Mutating a nanobody against the RRM domain of human U1 small nuclear ribonucleoprotein A

Target sequence: HTIYINNLNEKIKKDELKKSLYAIFSQFGQILDILVSRSLKMRGQAFVIFKEVSSATNALRSMQGFPFYDKPMRIQYAKT

Starting nanobody, numbered sequentially rather than by an antibody scheme: QVQLVESGGGLVQAGGSLRLSCAASRYIPGVIYMAWFRRAPGKEREFVAAIRASGGSTYYADSVKGRFTISRDHAKNTVSLQMNSLRPEDTAVYYCAIQALRGGSVSSVPIIYWGQGTRVTVSA

This is the structural model for those sequences.
Amino acid sequence: HTIYINNLNEKIKKDELKKSLYAIFSQFGQILDILVSRSLKMRGQAFVIFKEVSSATNALRSMQGFPFYDKPMRIQYAKT
Amino acid sequence: QVQLVESGGGLVQAGGSLRLSCAASRYIPGVIYMAWFRRAPGKEREFVAAIRASGGSTYYADSVKGRFTISRDHAKNTVSLQMNSLRPEDTAVYYCAIQALRGGSVSSVPIIYWGQGTRVTVSA
Repeated sequence: HTIYINNLNEKIKKDELKKSLYAIFSQFGQILDILVSRSLKMRGQAFVIFKEVSSATNALRSMQGFPFYDKPMRIQYAKT
Repeated sequence: QVQLVESGGGLVQAGGSLRLSCAASRYIPGVIYMAWFRRAPGKEREFVAAIRASGGSTYYADSVKGRFTISRDHAKNTVSLQMNSLRPEDTAVYYCAIQALRGGSVSSVPIIYWGQGTRVTVSA
């Protein structure tokens, strides 16, 4: 029930990125948490944790490639 | 109450073309993106294409790149989707979507207006 998003705009501050991701993805169901790191390894990436697996599936399929801060989102199911 | 109305759907043979159009029933302030999504039978709705209201940058799902072109008529504030080289896999209900800031305010959460959809059937 977690999606992984990359190709995010790295110039967006952590708090703004979390708020904007919540605004876009909350339409698919309850969000338990959004994880964002600006470390070199993790920047441009985020995890969105949904309560329901169906919400994660709908989010991934619906928003694949949709522009977010002018960069198309690349969305996958979270590994592990 | 804003309504988005799609047109241009229909039945077409594989390899053919269709052009979809979408108009809003009234002015929408604060538009960020105009977009097309589609829902194939038995599947969830998926993103197809978007065009940025300012500057006109375009974005496409990988499955439609090179075949579909999104465009905008600034004078009429309409968005169109030119669909070429259609395949049976493109069969879906196509939905117009407009992402805008609520009331045009930069401080508000963006909202998405959805159309009712127009059916496209691509026969083998």

All structures and outcomes here are computed predictions, and none has been tested by experiment.

Problem: How do Gly103Leu and Val106Ala, both in the binder's CDR3 loop, affect the starting design?

Solution: Predicted affinity is about the same, so neither mutation is kept. Neither position holds a steady contact with the target before or after, which may explain the indifference. Elsewhere, the binder's framework residue Glu44 stops touching target Asn58.

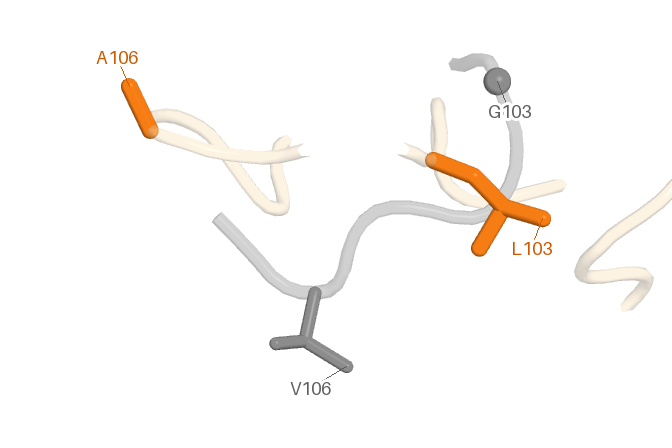
Gly103Leu and Val106Ala, with the old binder overlaid on the new pose, old side chains in gray and new ones in orange; target residues, blue in close-ups, are too distant to appear. Each close-up shows one of several predicted models, with close polar atoms joined by dashes; only those that persist from model to model count as bonds in the text.

Problem: What happens when the starting design receives Tyr33Ser in CDR1?

Solution: The mutant is predicted to bind worse and is dropped. Binder Tyr33 rests against target Pro67 and hydrogen bonds to both the backbone and the side chain of target Asp70. With serine, no reliable binding pose emerges. Serine retains a hydroxyl, but is probably too short to span this site.

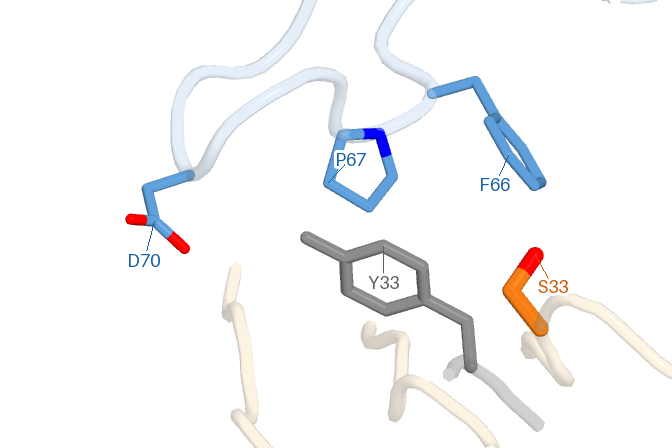
Tyr33Ser, with target Phe66, Pro67 and Asp70.

Problem: How does Tyr33Arg, at the same CDR1 position, compare with the starting design?

Solution: It is expected to reduce affinity, so tyrosine stays. Arginine could in principle pair with the negative charge of target Asp70, yet the mutant cannot be placed on the target with confidence. Length and hydrogen bonding ability seem a poor substitute for tyrosine's ring against target Pro67.

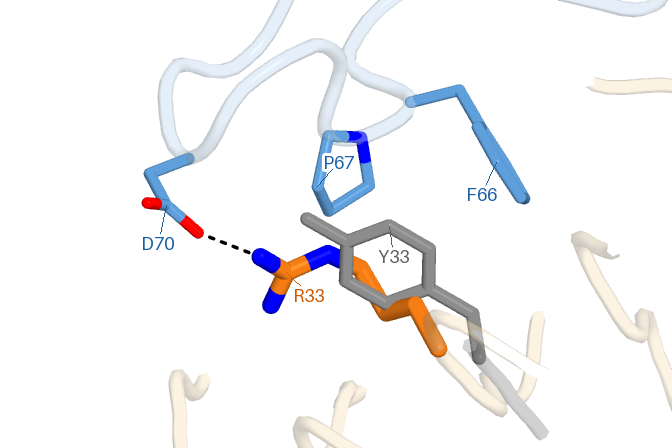
Tyr33Arg, with target Phe66, Pro67 and Asp70.

Problem: What do Ser108Arg and Ile112Leu, both in CDR3, do to the starting design?

Solution: Together they are expected to enhance affinity, and this mutant becomes the best design so far. Binder Ile112 only grazes target Gln27, whereas leucine settles against Ile24 on a target helix. Position 108 has no lasting contact as either serine or arginine. The new hydrophobic contact is a plausible cause, although the two mutations are not tested separately.

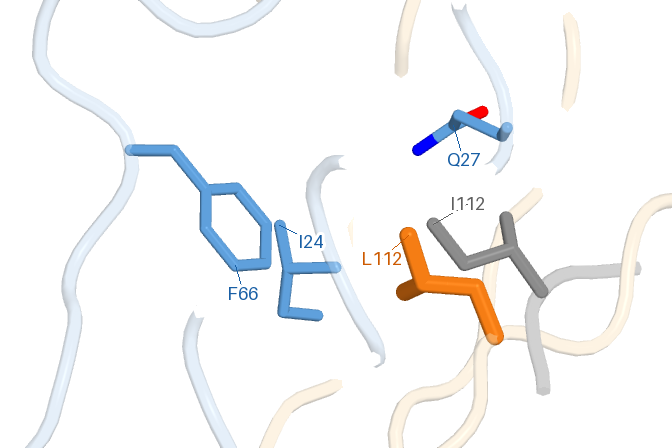
Ile112Leu, with target Ile24, Gln27 and Phe66.

Problem: How does the best design so far respond to Tyr33His in CDR1 with Tyr59Val in CDR2?

Solution: Predicted binding is worse, and both mutations are discarded. Binder Tyr59 lies against target Pro67, Asp70 and Pro72 and, like binder Tyr33, hydrogen bonds to that aspartate's backbone. Replacing both tyrosines leaves the pose uncertain. The smaller side chains probably cannot cover the prolines and still reach the backbone, but each mutation's share of the loss is unknown.

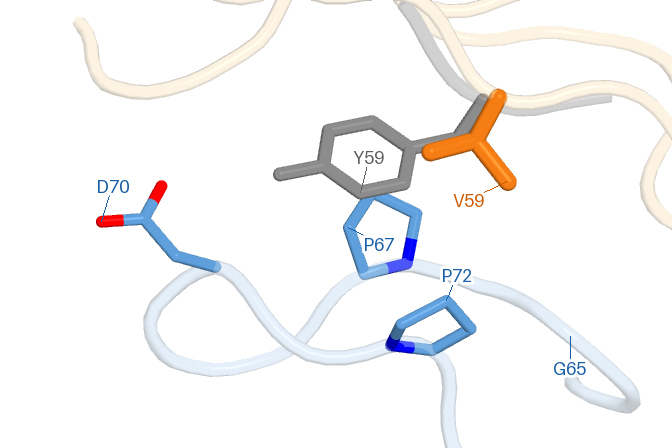
Tyr59Val, with target Gly65, Pro67, Asp70 and Pro72.

Problem: What follows from replacing two binder arginines, through Arg52Phe in CDR2 and Arg102Ser in CDR3?

Solution: Expected affinity hardly moves, and the pair is not kept. Binder Arg52 leans on target Asp70 and forms a salt bridge with it. The mutant docks differently, with its Phe52 against the hydrophobic target residues Ile24, Met63 and Phe66. These contacts may offset the lost salt bridge, though the altered pose makes this weak evidence about the original site. Binder position 102 has no steady contact in either design.

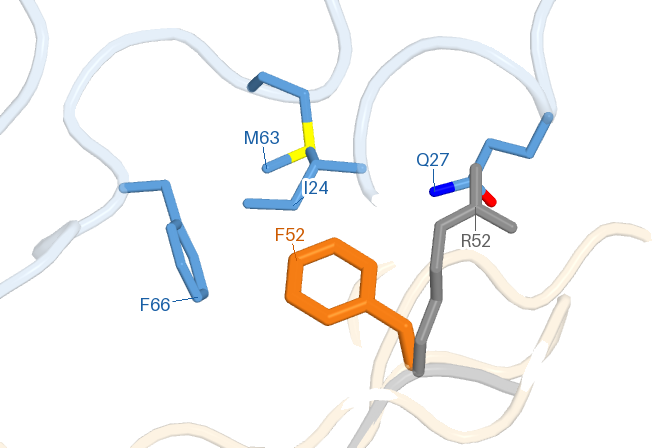
Arg52Phe, with the old binder overlaid on the new pose, near target Ile24, Gln27, Met63 and Phe66.

Problem: How does a mutant with Gln99Phe and Pro110Glu in CDR3 fare?

Solution: It is predicted to bind about as well as the best design so far, which stays in place. Binder position 99 touches target Phe66 with either side chain, while position 110 moves from target Ser20 to Ala23 and Ile24. Binder Asp62 gains a salt bridge to target Arg74, and binder Val106 a backbone hydrogen bond to target Lys19. However, binder Lys43 approaches the like-charged target Arg61, and binder Val109 and Leu112 release target Ala23 and Ile24. The gains and losses may cancel.

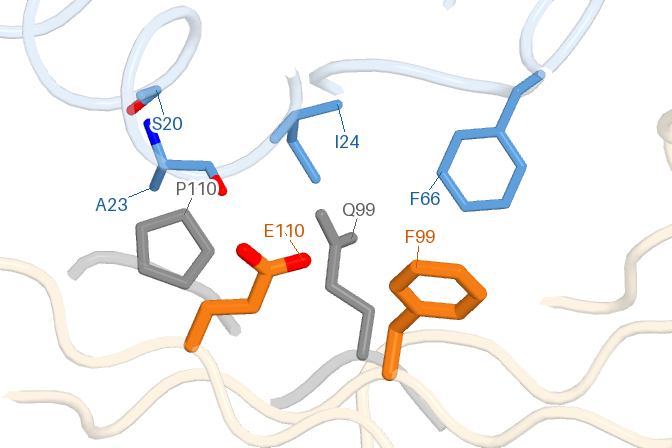
Gln99Phe and Pro110Glu, with target Ser20, Ala23, Ile24 and Phe66.

Problem: What if Gln99Phe is paired with Leu112Met, also in CDR3?

Solution: Predicted affinity stays level, and neither mutation is adopted. Beforehand, binder Gln99 touches target Phe66 and binder Leu112 touches target Ile24; each new side chain touches both. Binder Tyr33 also reaches target Phe66, binder Pro110 meets target Ala23, and binder Arg108 forms a salt bridge with target Glu16. Possibly offsetting this, the backbone hydrogen bond between binder Phe47 and target Ser62 disappears, as does the contact of binder Val109 with target Ala23.

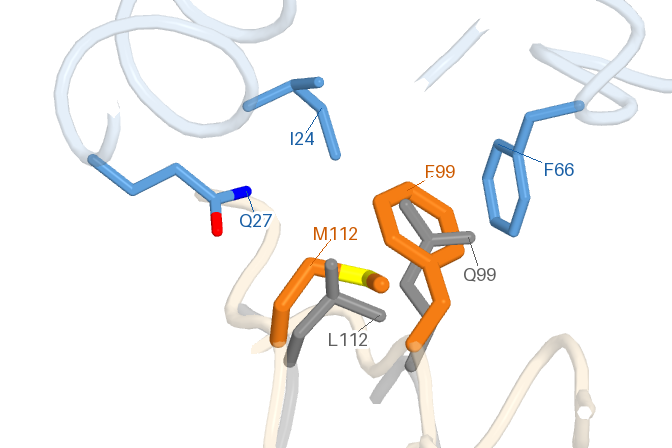
Gln99Phe and Leu112Met, with target Ile24, Gln27 and Phe66.

Problem: What is the effect of Val109Pro alone in CDR3?

Solution: No clear change in affinity is expected, so valine remains. Proline, another compact nonpolar residue, preserves the contact with target Ala23. Binder Gln99, Pro110 and Leu112 lose their respective contacts with target Phe66, Ser20 and Ile24, and binder Lys65 nears the positive target Arg74. The contacts do not explain why these changes cost so little.

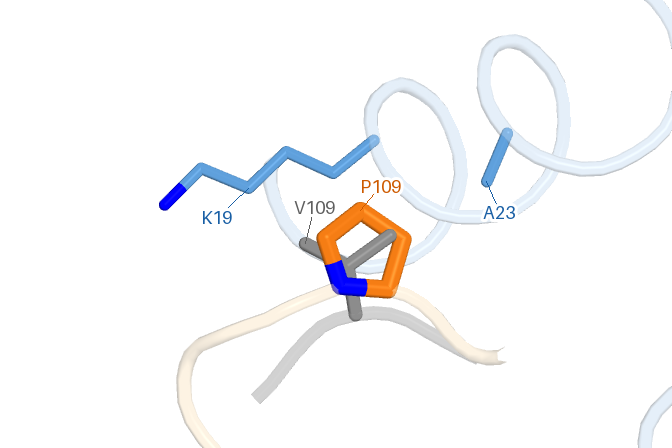
Val109Pro, with target Lys19 and Ala23.

Problem: How does Leu112His in CDR3 affect the best design so far?

Solution: The mutant is predicted to bind better, and His112 is carried forward with Arg108. Histidine gives up leucine's contact with target Ile24 and only brushes target Gln27 and Phe66. Meanwhile, binder Arg108 gains a backbone hydrogen bond to target Ser20 and rests on target Tyr69, while binder Val109 and Pro110 leave target Ala23 and Ser20. The benefit may therefore come from a rearranged loop more than from histidine's own contacts.

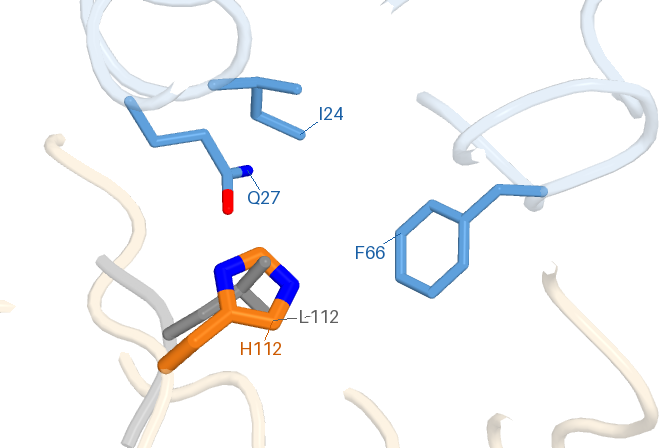
Leu112His, with target Ile24, Gln27 and Phe66.

Problem: What do Tyr33His in CDR1 and Tyr59Met in CDR2 do to this design?

Solution: They are expected to reduce affinity sharply and are rejected. The binder's tyrosines together cover target Pro67 and Pro72 and hydrogen bond to target Asp70, whereas the mutant has no dependable pose. Histidine is shorter than tyrosine, and methionine has neither ring nor hydroxyl, so either could disturb this arrangement.

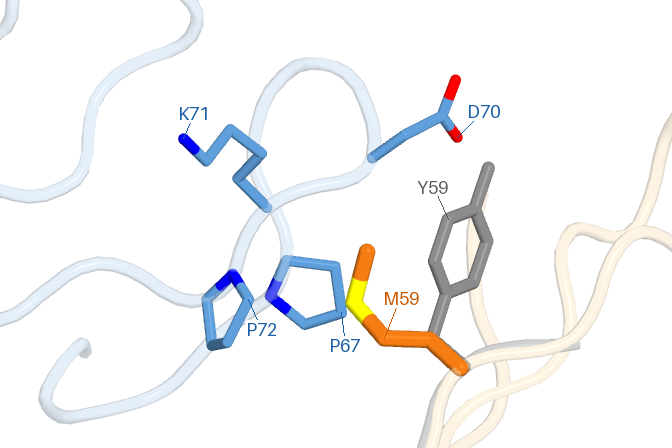
Tyr59Met, with the old binder overlaid on the new pose, near target Pro67, Asp70, Lys71 and Pro72.

Problem: What results from combining Ala53Val in CDR2 with Pro110Ile in CDR3?

Solution: Better binding is predicted, and both join the best design so far. Binder position 53 has no steady target contact in either form. Binder Pro110 sits against target Ala23 and Ile24, but isoleucine only skims the latter. Binder Val109 gains a contact with target Ser20, while binder Arg108 loses its backbone hydrogen bond to that serine. Binder Tyr33 loses its bond to the backbone of target Asp70, and binder Gln99 eases off target Phe66. These contacts do not account for the improvement, and neither mutation can be credited alone.

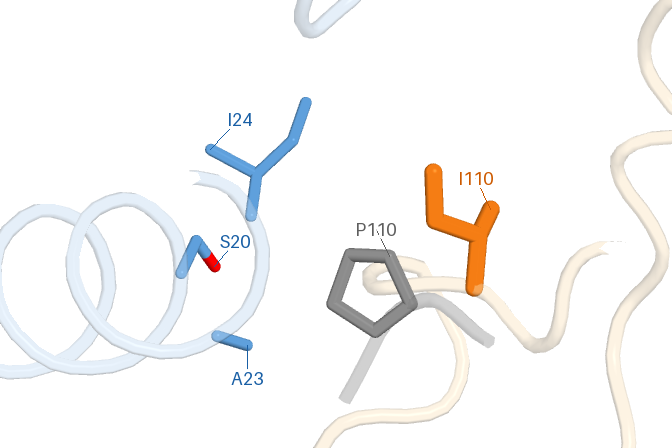
Pro110Ile, with target Ser20, Ala23 and Ile24.

Problem: How does this design respond to Arg52Asn in CDR2 and Val109Met in CDR3?

Solution: The mutant is predicted to bind far worse and is set aside. Binder position 52 trades its salt bridge and packing with target Asp70 for a hydrogen bond, and methionine loses valine's contact with target Ser20. Either loss could matter. Binder Tyr33 and Tyr59 gain hydrogen bonds to target Asp70, and the former reaches target Phe66, apparently without compensating.

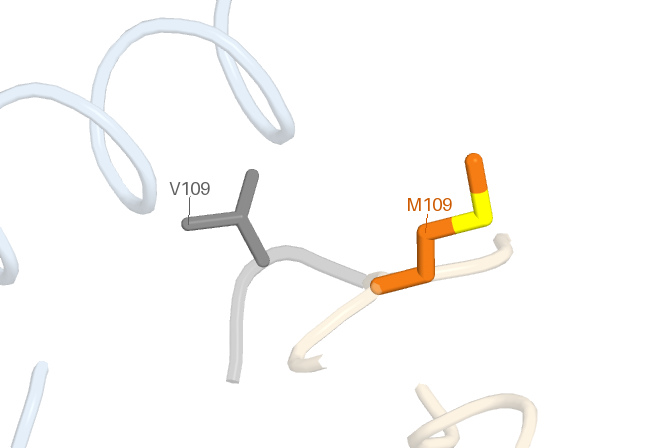
Val109Met, with the old binder overlaid on the new pose and no target residue near enough to draw.

Problem: What happens with Tyr59His in CDR2 and Val109Phe in CDR3?

Solution: A large reduction in affinity is expected, so neither is retained. Binder His59 still touches target Pro67, but lacks tyrosine's contact with target Pro72 and its hydrogen bond to the backbone of target Asp70. Binder position 109 shifts from target Ser20 to Glu16 and Lys19, charged neighbors that may suit phenylalanine poorly. New contacts from binder Tyr33, Ala35 and Glu44 to target Asp70, Phe66 and Asn58, respectively, seem insufficient, and either mutation could be responsible.

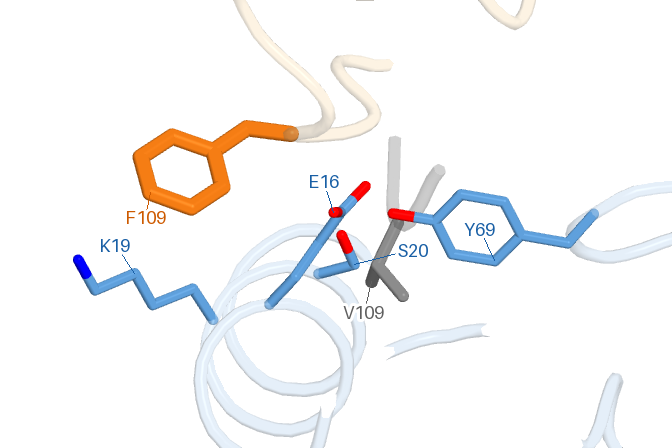
Val109Phe, with the old binder overlaid on the new pose, near target Glu16, Lys19, Ser20 and Tyr69.

Problem: How does a mutant with Tyr59Asp in CDR2 and Gln99Phe in CDR3 compare with the best design so far?

Solution: It is predicted to bind much worse and is not kept. Beforehand, binder Tyr59 covers target Pro67 and Pro72 and bonds to the backbone of target Asp70, while binder Gln99 grazes target Phe66. Afterward, no convincing pose is found. Aspartate is the likelier cause, since it removes the ring and could repel target Asp70, and the earlier Gln99Phe mutants hold level. This pair cannot prove that.

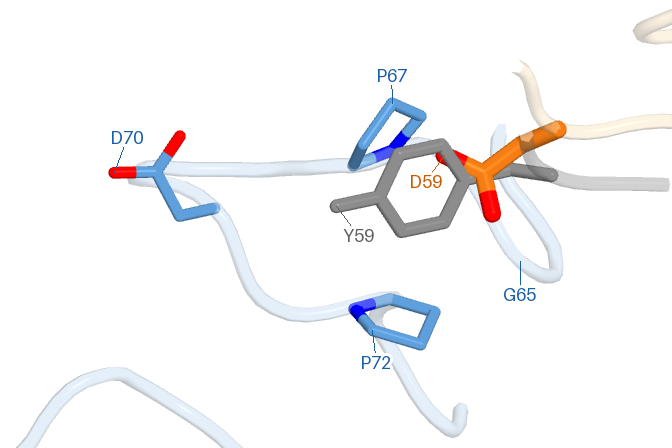
Tyr59Asp, with target Gly65, Pro67, Asp70 and Pro72.

Problem: What does Val109Ile in CDR3 do on its own?

Solution: It is expected to reduce affinity, so valine stays. Binder Val109 rests on target Ser20, whereas isoleucine finds no stable partner, suggesting that even a little extra bulk fits poorly. Binder Lys65 also approaches the like-charged target Arg74. The decline comes even though binder Tyr33 regains its bond to the backbone of target Asp70 and binder Gln99 returns to target Phe66.

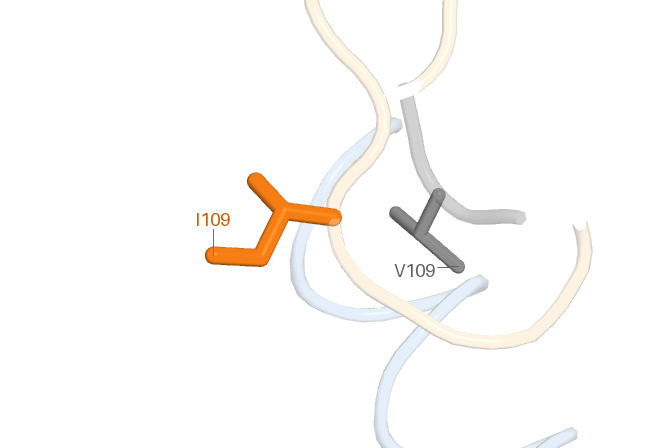
Val109Ile, with the old binder overlaid on the new pose and no target residue near enough to draw.

The best design overall carries Ala53Val, Ser108Arg, Pro110Ile and Ile112His, the last reached by way of leucine. It is predicted to bind far better than the starting nanobody, with moderate confidence in the modelled interface.

Final sequence: QVQLVESGGGLVQAGGSLRLSCAASRYIPGVIYMAWFRRAPGKEREFVAAIRVSGGSTYYADSVKGRFTISRDHAKNTVSLQMNSLRPEDTAVYYCAIQALRGGSVSRVIIHYWGQGTRVTVSA

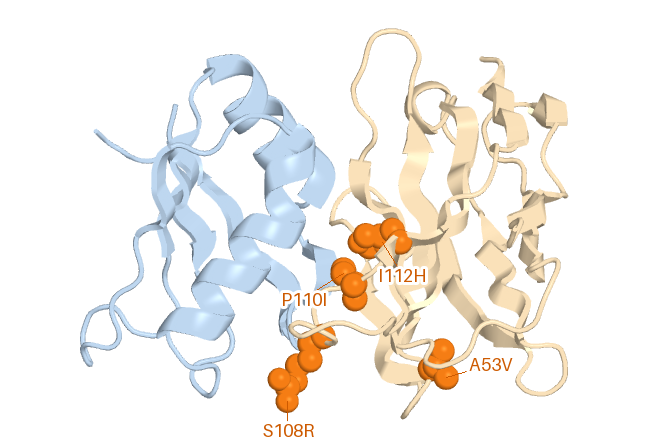
The whole final complex, with the target pale blue, the binder pale orange and the side chains that differ from the start as orange spheres.

The predictions favor a binder built around the target's Gly65 to Pro72 stretch. They favor tyrosines at binder positions 33 and 59, with rings against the target's prolines and hydrogen bonds to its Asp70. Every mutant replacing either tyrosine is predicted to bind worse, although position 59 is never changed alone. Binder Arg52 adds a salt bridge to the same aspartate, and binder Ala50 touches target Pro67. In the framework, which is never mutated, binder Phe37 and Phe47 meet target Phe66, and the backbones of binder Arg45 and Phe47 bond to target Ser62.

Along the target helix from Glu16 to Ile24, the predictions favor histidine at binder position 112 and a compact residue such as valine at 109. Binder Arg108, which ends up paired with target Glu16, is supported only as part of a double mutant, as are binder Val53 and Ile110. The predictions argue against removing the tyrosines, enlarging position 109, and probably against giving up positive charge or adding negative charge beside target Asp70. Extra contacts alone do not reliably raise predicted affinity.